# Recognition of a glutaredoxin-related protein by a nanobody

The target was a glutaredoxin-related protein from Hoylesella shahii: MTKVFVMATCPDCTQVKQKLAGNPAYELIDIGEHVRNLKQFLTLRDSNEAFNNAKTHGSVGIPCFLFEDGTVKFDLDSLNLDNIPSGSACSLDGKGC

The starting binder was a 120-residue nanobody: EVQLAESGGGLVEPGGSLRLSCAASGRIARIFFMGWGRQAPGKQRELVATISEYGGADYVDSVKGRFTISRDNAKNTVYLQMNSLKPEDTAVYYCNALSMDYDRRLSYSWGQGTQVTVSS

Co-folded model of the target and the binder:
């Protein structure tokens, strides 16, 4: 469904993982867990203009949301807010590492 | 910030070998992955090989059996042993690394590249 690239050592990813845990609409992919997962993420990162700011600043670009239509977003607010309670801290700090 | 310094590129005949090295320096607490990409003229950069801090490696199919990635964690250095080189391996080879500094900030960086030319 929607792919969500995260890493266990990324503080911004903790809230994303908690909010999306057990939700079958989302597949969490930890890029630090396997080289295979890192390759999948880097292939996306190297080919997608959404990562231009991350590339300029040397940041990784996680958490990262890849929708089925190919759209890439970096904040939790880009998800359907009907599934996330009003006043969630994630809506205030949705930027990646 | 992380700086990556590649070395070992050069001109080699088909069938020959080269060994690339890349040293990482800067504020580095941990390097999760190091690897190599390459870019031939007029082509997109492609990932060639990646190695985890625990030694797990992945390769693009075109180099499997010919290239070997390794790393020396104590020196923050990654190596690419390239055997049985072919003209299609001609490219600028770039080192990359996914690392964390002492403030737990993650970085993903590429080096400046080293030219590998395979020509008779």
């Amino acid at each position: 469904m929607t792919k969500v690239f995260v890493m266990a050592t990324c503080p911004d990813c903790t809230q994303v993982k908690q909010k999306l845990a057990g939700n079958p609409a989302y597949e969490l992919i930890d890029i630090g867990e396997h080289v295979r997962n890192l390759k999948q993420f880097l292939t996306l990162r190297d080919s997608n203009e959404a990562f231009n700011n991350a590339k300029t600043h040397g940041s990784v670009g996680i958490p990262c949301f890849l929708f089925e239509d190919g759209t890439v977003k970096f904040d939790l607010d880009s998800l359907n807010l009907d599934n996330i309670p009003s006043g969630s801290a994630c809506s205030l700090d949705g930027k990646g590492c | 910030e992380v700086q990556l310094a590649e070395s070992g590129g050069g001109l080699v005949e088909p069938g020959g070998s080269l060994r690339l090295s890349c040293a990482a320096s800067g504020r580095i607490a941990r390097i999760f992955f190091m690897g190599w990409g390459r870019q031939a003229p007029g082509k997109q950069r492609e990932l060639v090989a990646t190695i985890s801090e625990y030694g797990g490696a992945d390769y693009v199919d075109s180099v499997k059996g010919r290239f070997t990635i390794s790393r020396d964690n104590a020196k923050n250095t990654v190596y690419l042993q390239m055997n049985s080189l072919k003209p299609e391996d001609t490219a600028v080879y770039y080192c990359n690394a996914l690392s964390m500094d002492y403030d737990r900030r993650l970085s993903y960086s590429w080096g400046q590249g080293t030219q590998v030319t395979v020509s008779s």

The site combined a helical face of the target (Val35, Leu38, Lys39, Leu42, Arg45) with the strand residue Met7 and loops bearing Thr9, Cys10, Gly32 and Val60. At the outset, the binder's CDR1 lay against Met7, Thr9 and the stretch from Ile31 to Leu38, CDR2 met Val35 and Lys39, and CDR3 reached from Cys10 to Leu42. Numbering is sequential along each chain and follows no antibody scheme.

All structures and effects of sequence changes were inferred by computation, not measured. Each candidate was made from, and compared with, the best design so far, called the parent.

## F32H, T50F and S107T

Carrying F32H, T50F and S107T, the binder was predicted to bind better than the starting design. In CDR2, Thr50 had touched only target Val35, whereas the larger Phe50 also reached Lys39 and Leu42. In CDR1, His32 kept the phenylalanine's contacts with target Met7 and Thr9 and added a hydrogen bond to Thr9. Position 107 in CDR3 stayed peripheral. Wider nonpolar burial and the new bond may both have helped. This candidate became the parent.

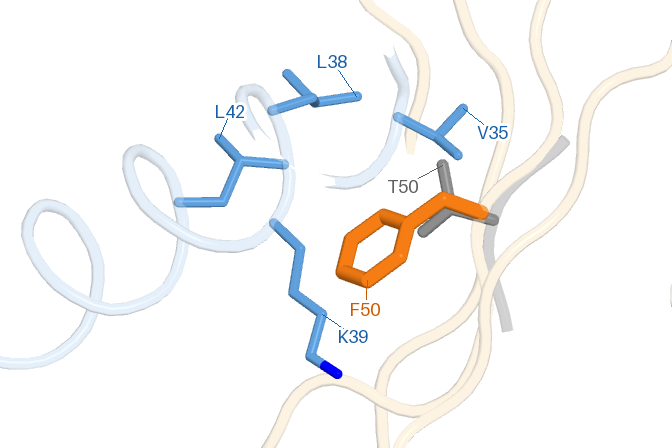
T50F beside target Val35, Leu38, Lys39 and Leu42, with the old side chain gray, the new one orange and target residues blue. Here and below, any dashes link polar atoms that lie close in one sampled model; the text goes by what most predictions agree on, which may be fewer bonds.

## H32R

For H32R, the model indicated greatly impaired binding. His32 had fitted against target Met7 and Thr9, but the arginine variant could not be placed reliably. A long, charged side chain may have been hard to accommodate in this parent, which was retained.

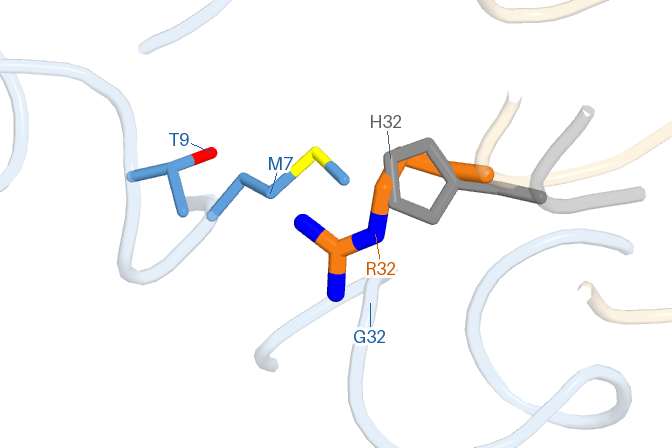
H32R with target Met7, Thr9 and Gly32.

## A57G, T107L and Y108W

Grafting A57G, T107L and Y108W onto the parent loosened its predicted grip. In CDR3, Tyr108 had lain against target Leu42, Arg45 and Val60, with a backbone hydrogen bond to Gly58. Trp108 preserved all but the Arg45 contact, so its bulkier ring may have fitted less well. Binder positions 57 and 107 only grazed the target, though either could have affected loop shape. The changes were dropped.

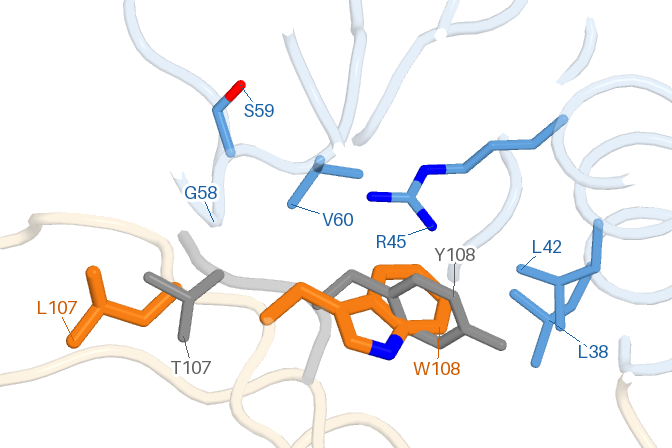
Y108W and T107L near target Leu42, Arg45, Gly58 and Val60.

## F50R, I51F and S52Y

With F50R, I51F and S52Y swapped in, the nanobody ended up a far weaker binder in the prediction, and its orientation was uncertain. Arginine put a positive charge where Phe50 had covered target Val35, Leu42 and the like-charged Lys39. The new rings at binder positions 51 and 52, previously marginal to the interface, may also have crowded CDR2. The parent stood.

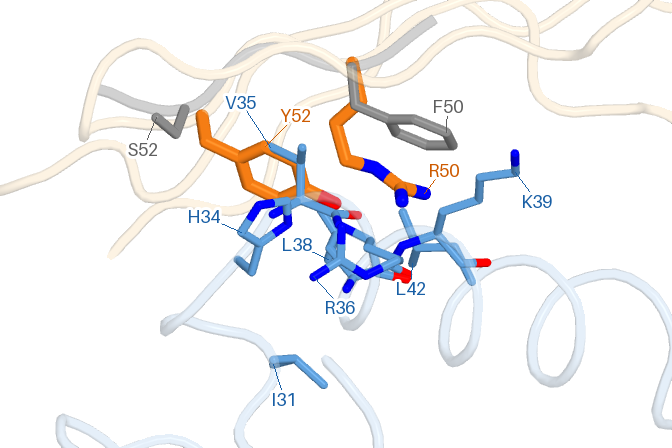
F50R and S52Y, laid onto the parent's pose, near target Val35, Leu38, Lys39 and Leu42.

## H32F, G56A and D58Y

In predicted binding, the variant with H32F, G56A and D58Y was impaired. No dependable complex emerged, but phenylalanine could not supply His32's hydrogen bond to target Thr9, nor tyrosine Asp58's salt bridge to target Lys39. Ala56 may also have constrained CDR2. None was kept.

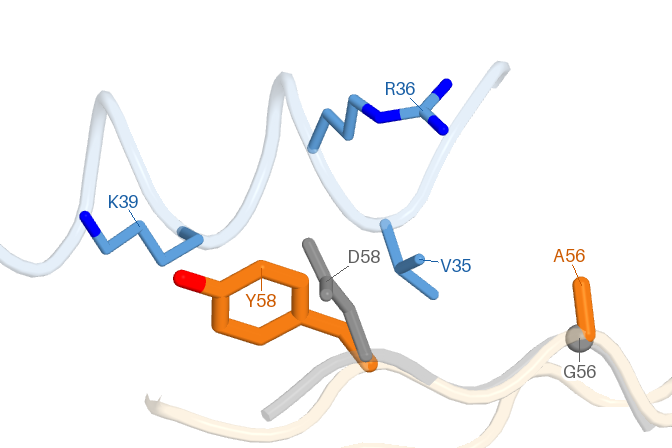
D58Y and G56A near target Val35, Arg36 and Lys39.

## H32D, F50T and Y108L

Together, H32D, F50T and Y108L sharply decreased the binder's computed affinity, leaving its placement unresolved. All replaced rings that had touched the target: His32 at Met7 and Thr9, Phe50 along the helix, and Tyr108 between Leu42 and Val60. Their separate effects could not be distinguished, and the parent remained.

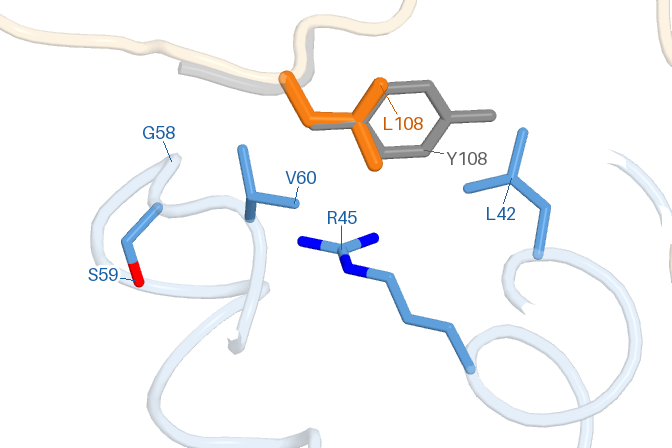
Y108L, laid onto the parent's pose, near target Leu42, Arg45 and Val60.

## H32F, F50Y and L106I

Bearing H32F, F50Y and L106I, the binder was expected to bind worse than the parent. With no trustworthy geometry, the cause stayed open. The substitutions removed the binder's hydrogen bond from His32 to target Thr9, added a hydroxyl near the largely nonpolar helical patch, and shifted a side-chain branch in CDR3 beside target Cys10. They were discarded.

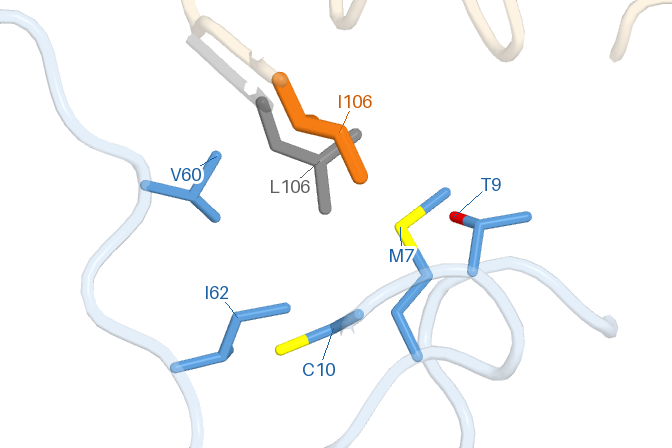
L106I near target Met7, Cys10 and Val60.

## Y108L

For Y108L alone, the model indicated improved binding. Leucine retained the tyrosine's contacts with target Leu42, Arg45 and Val60, and the backbone bond to Gly58. Elsewhere, the binder's framework Arg45 gained a salt bridge to target Asp46, Phe33 reached target His34, and Leu47 shifted from target Thr43 to Lys39. A smaller aliphatic side chain apparently let the surfaces settle together better, suggesting that the earlier loss involving Y108L arose from its companions. This became the parent.

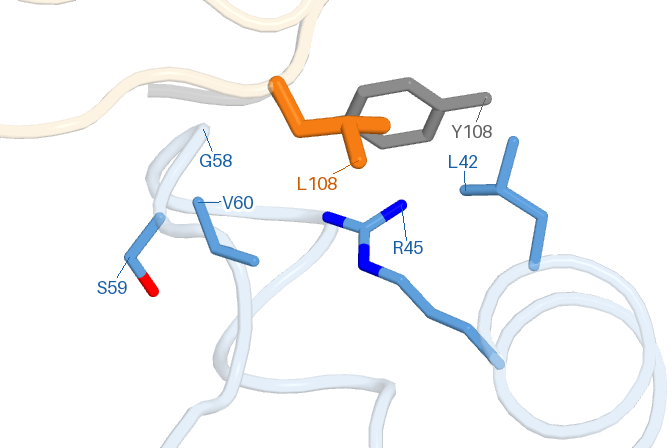
Y108L with target Leu42, Arg45, Gly58 and Val60.

## H32R, L106P and T107N

Introducing H32R, L106P and T107N tightened the predicted grip. Arg32 left the histidine's place by target Met7 and Thr9 and hydrogen-bonded to the backbone of target Gly32. Pro106 rested on target Met7 and Val60, where leucine had touched Cys10, while Asn107 remained at the edge. Binder Leu98 gained target Ile31 and Leu38, although Leu108 lost its backbone bond to Gly58.

H32R alone had fared badly in an earlier parent, so its effect seemed to depend on context, perhaps a CDR3 reshaped by proline. All three substitutions were carried forward.

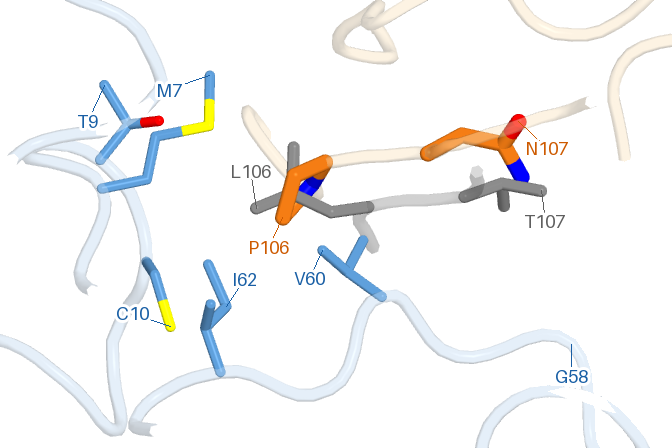
L106P and T107N near target Met7, Cys10, Gly58 and Val60.

## Y54D

The Y54D variant was improved in modelled binding. Neither tyrosine nor aspartate at this CDR2 position made lasting contact with the target. Nevertheless, binder Arg32 gained a hydrogen bond to the backbone of target Glu33, and binder Arg104 a backbone hydrogen bond to target Thr9. The effect was presumably indirect, through loop conformation or charge. This candidate became the parent.

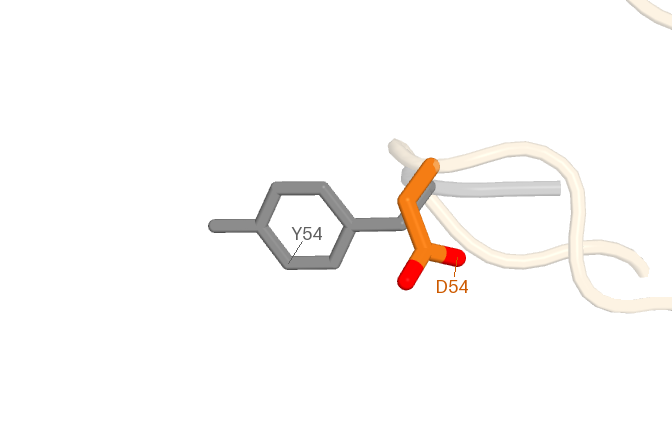
Y54D, with no target residue close enough to be drawn.

## L98E, R104L and L108V

Within CDR3, L98E, R104L and L108V greatly decreased predicted affinity, and no reliable arrangement was found. Leu98 had nestled among target Met7, Ile31 and Leu38, where burying a carboxylate would probably be costly. Valine offered less reach than Leu108, which by then spanned target Phe41, Leu42, Arg45 and Val60, and Leu104 may have altered the contact with target Thr9. The parent was kept.

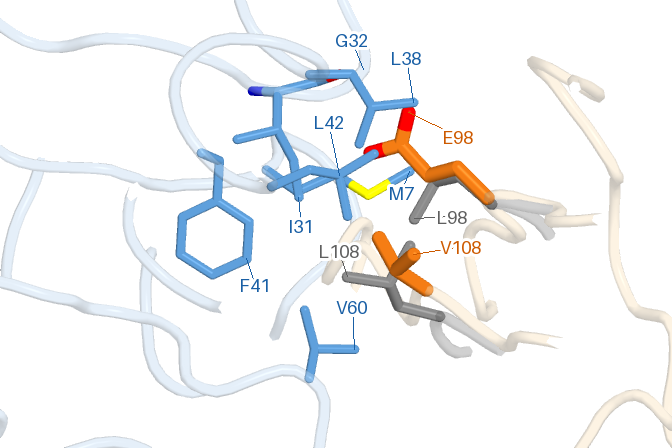
L98E and L108V, laid onto the parent's pose, near target Met7, Ile31, Leu38, Phe41 and Leu42.

## F33L, M100L and N107T

Carrying F33L, M100L and N107T, the binder was predicted to bind far worse. Leu33 kept target Gly32, Val35 and Leu38 but lost the phenylalanine's contact with His34. Leu100, like methionine, touched target Met7 and Thr9, and Thr107 stayed peripheral. Binder Arg32 also lost its bond to target Glu33, Asp58 its contact with target Val35, and Leu108 its contact with target Phe41. The dispersed losses suggested a poorer overall fit, and the set was dropped.

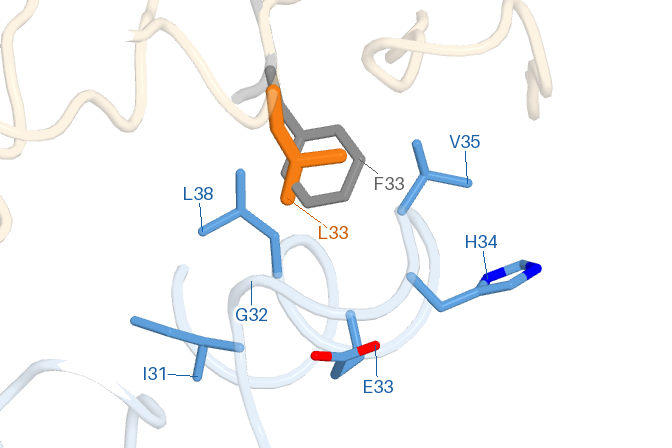
F33L with target Gly32, His34, Val35 and Leu38.

## N107T

For N107T alone, the model indicated severely impaired binding. Asn107 had merely brushed target Gly58 and Val60, and threonine brushed only Val60, but neighbouring binder Leu108 lost target Phe41. These small changes did not fully explain the effect. Threonine had been present in earlier parents, so asparagine may have mattered specifically to the loop containing Pro106. This substitution could also have accounted for the preceding loss. Asn107 stayed.

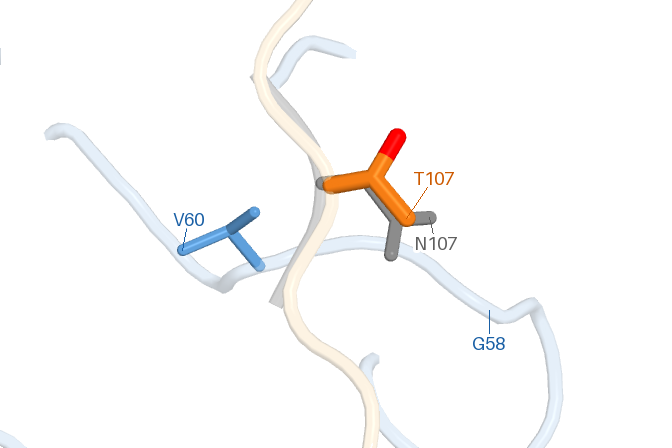
N107T beside target Gly58 and Val60.

## F50T, S52D and R104H

Grafting on F50T, S52D and R104H weakened the computed grip. Phe50 had covered target Val35, Leu38, Lys39 and Leu42, whereas threonine reached only Val35, and binder Leu98 also lost target Leu38. His104 kept the backbone bond to target Thr9 without arginine's packing there, and position 52 made no stable contact either way. Reduced coverage of the helix was a plausible cause. The parent was unchanged.

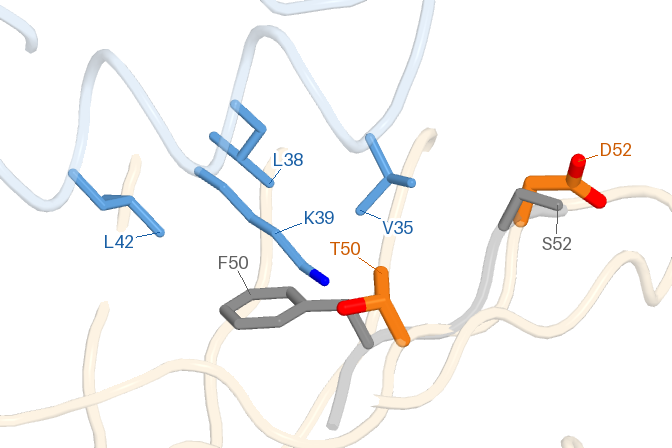
F50T and S52D near target Val35, Leu38, Lys39 and Leu42.

## R32F, F50T and P106L

With R32F, F50T and P106L, the nanobody became a much weaker binder in the model. Phe32 returned to target Met7 and Thr9, giving up arginine's bonds to the Gly32 and Glu33 backbone. Thr50 touched only target Val35, and Leu106 lacked proline's contact with target Val60. New hydrogen bonds from binder Gln44 and Asn107 to the backbone of target Thr43 and Gly58, respectively, apparently did not compensate. The candidate was set aside.

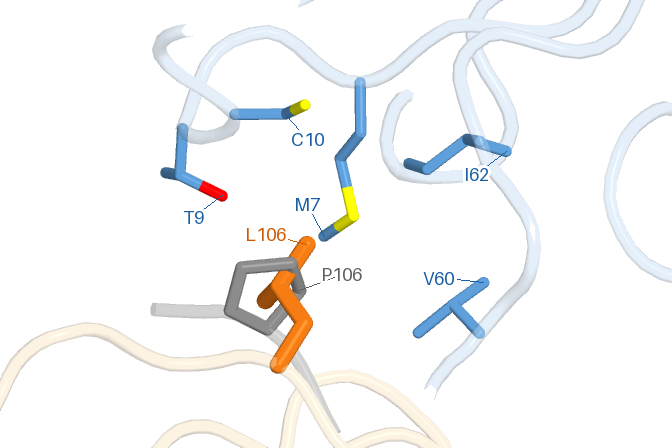
P106L with target Met7, Thr9, Cys10 and Val60.

## R32Y, F50T and P106K

Predicted binding of the variant with R32Y, F50T and P106K was strongly impaired, and its position on the target was indeterminate. Beyond losing the binder's Arg32 and Phe50, it put a flexible, charged lysine where proline had fitted against target Met7, Cys10 and Val60. Any of these could have contributed, and none was adopted.

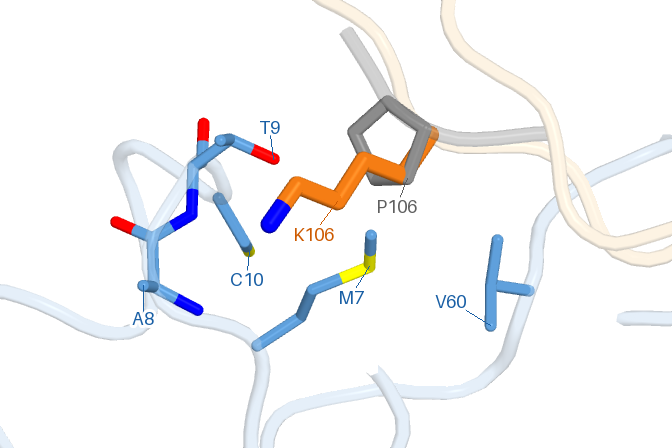
P106K, laid onto the parent's pose, near target Met7, Cys10 and Val60.

## R32D, F33P and L108R

Combined, R32D, F33P and L108R markedly lowered the binder's expected affinity, and no credible complex formed. Aspartate could not donate arginine's hydrogen bonds to the target backbone, and proline removed the ring lying against target Val35 and Leu38. Arg108 brought a positive charge to a mostly nonpolar patch bordered by the target's own Arg45. The parent stood.

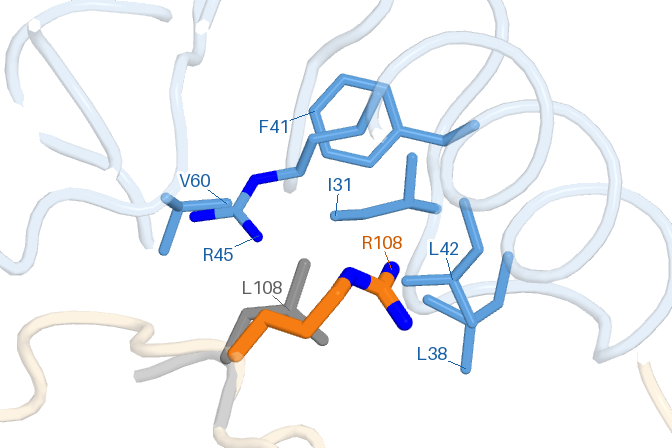
L108R, laid onto the parent's pose, near target Phe41, Leu42, Arg45 and Val60.

## F50T, R104G and N107S

Bearing F50T, R104G and N107S, the binder was predicted to bind worse than the parent. Thr50 again reached only target Val35, and binder Leu98 lost target Leu38, although Gln44 gained a bond to the backbone of target Thr43. Gly104 preserved the backbone bond to target Thr9 but had no side chain to lay against it, while Ser107 was peripheral. Lost packing probably contributed, and the parent was retained.

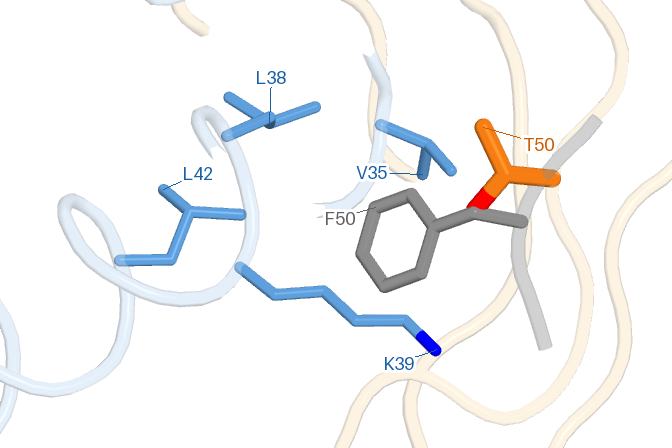
F50T with target Val35, Leu38, Lys39 and Leu42.

## The resulting design

The best design overall was the Y54D candidate: EVQLAESGGGLVEPGGSLRLSCAASGRIARIRFMGWGRQAPGKQRELVAFISEDGGADYVDSVKGRFTISRDNAKNTVYLQMNSLKPEDTAVYYCNALSMDYDRRPNLSWGQGTQVTVSS

It differed from the start by F32R, T50F, Y54D, L106P, S107N and Y108L. It was predicted to bind far better, with a confidently modelled interface.

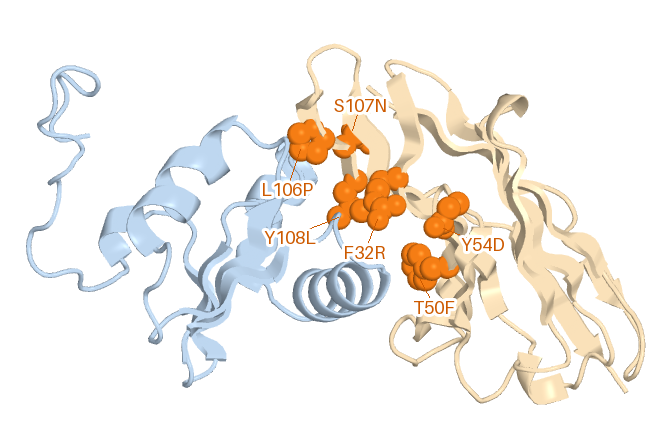
The final complex, with the target pale blue, the binder pale orange and side chains that differ from the start as orange spheres.

## What the target wanted from a binder

The predictions favored broad nonpolar coverage of the target's helical face. Binder Phe33 and Phe50 lay over Val35 and Leu38, framework Leu47 and Trp110 met Leu42, and Leu108 fitted among Phe41, Leu42 and Val60, where leucine outperformed tyrosine in a direct comparison. Around target Met7, the favored binder side chains were also nonpolar: Leu98, Met100 and Pro106.

Polar contacts bordered this core. Binder Arg32 bonded to the target's Gly32 and Glu33 backbone, and Arg104 made a backbone bond to target Thr9. Binder Asp58 and Arg45 formed salt bridges with target Lys39 and Asp46, respectively. Asp54 and Asn107 were favored despite little or no direct contact.

The predictions argued against charge at binder positions 50, 98, 106 and 108, and against shrinking Phe33 or Phe50, although these changes were tested only in combinations. They also disfavored threonine at 107 in the final loop. Arg32 was favored only alongside Pro106, Asn107 and Leu108, so these residues were best treated as a set.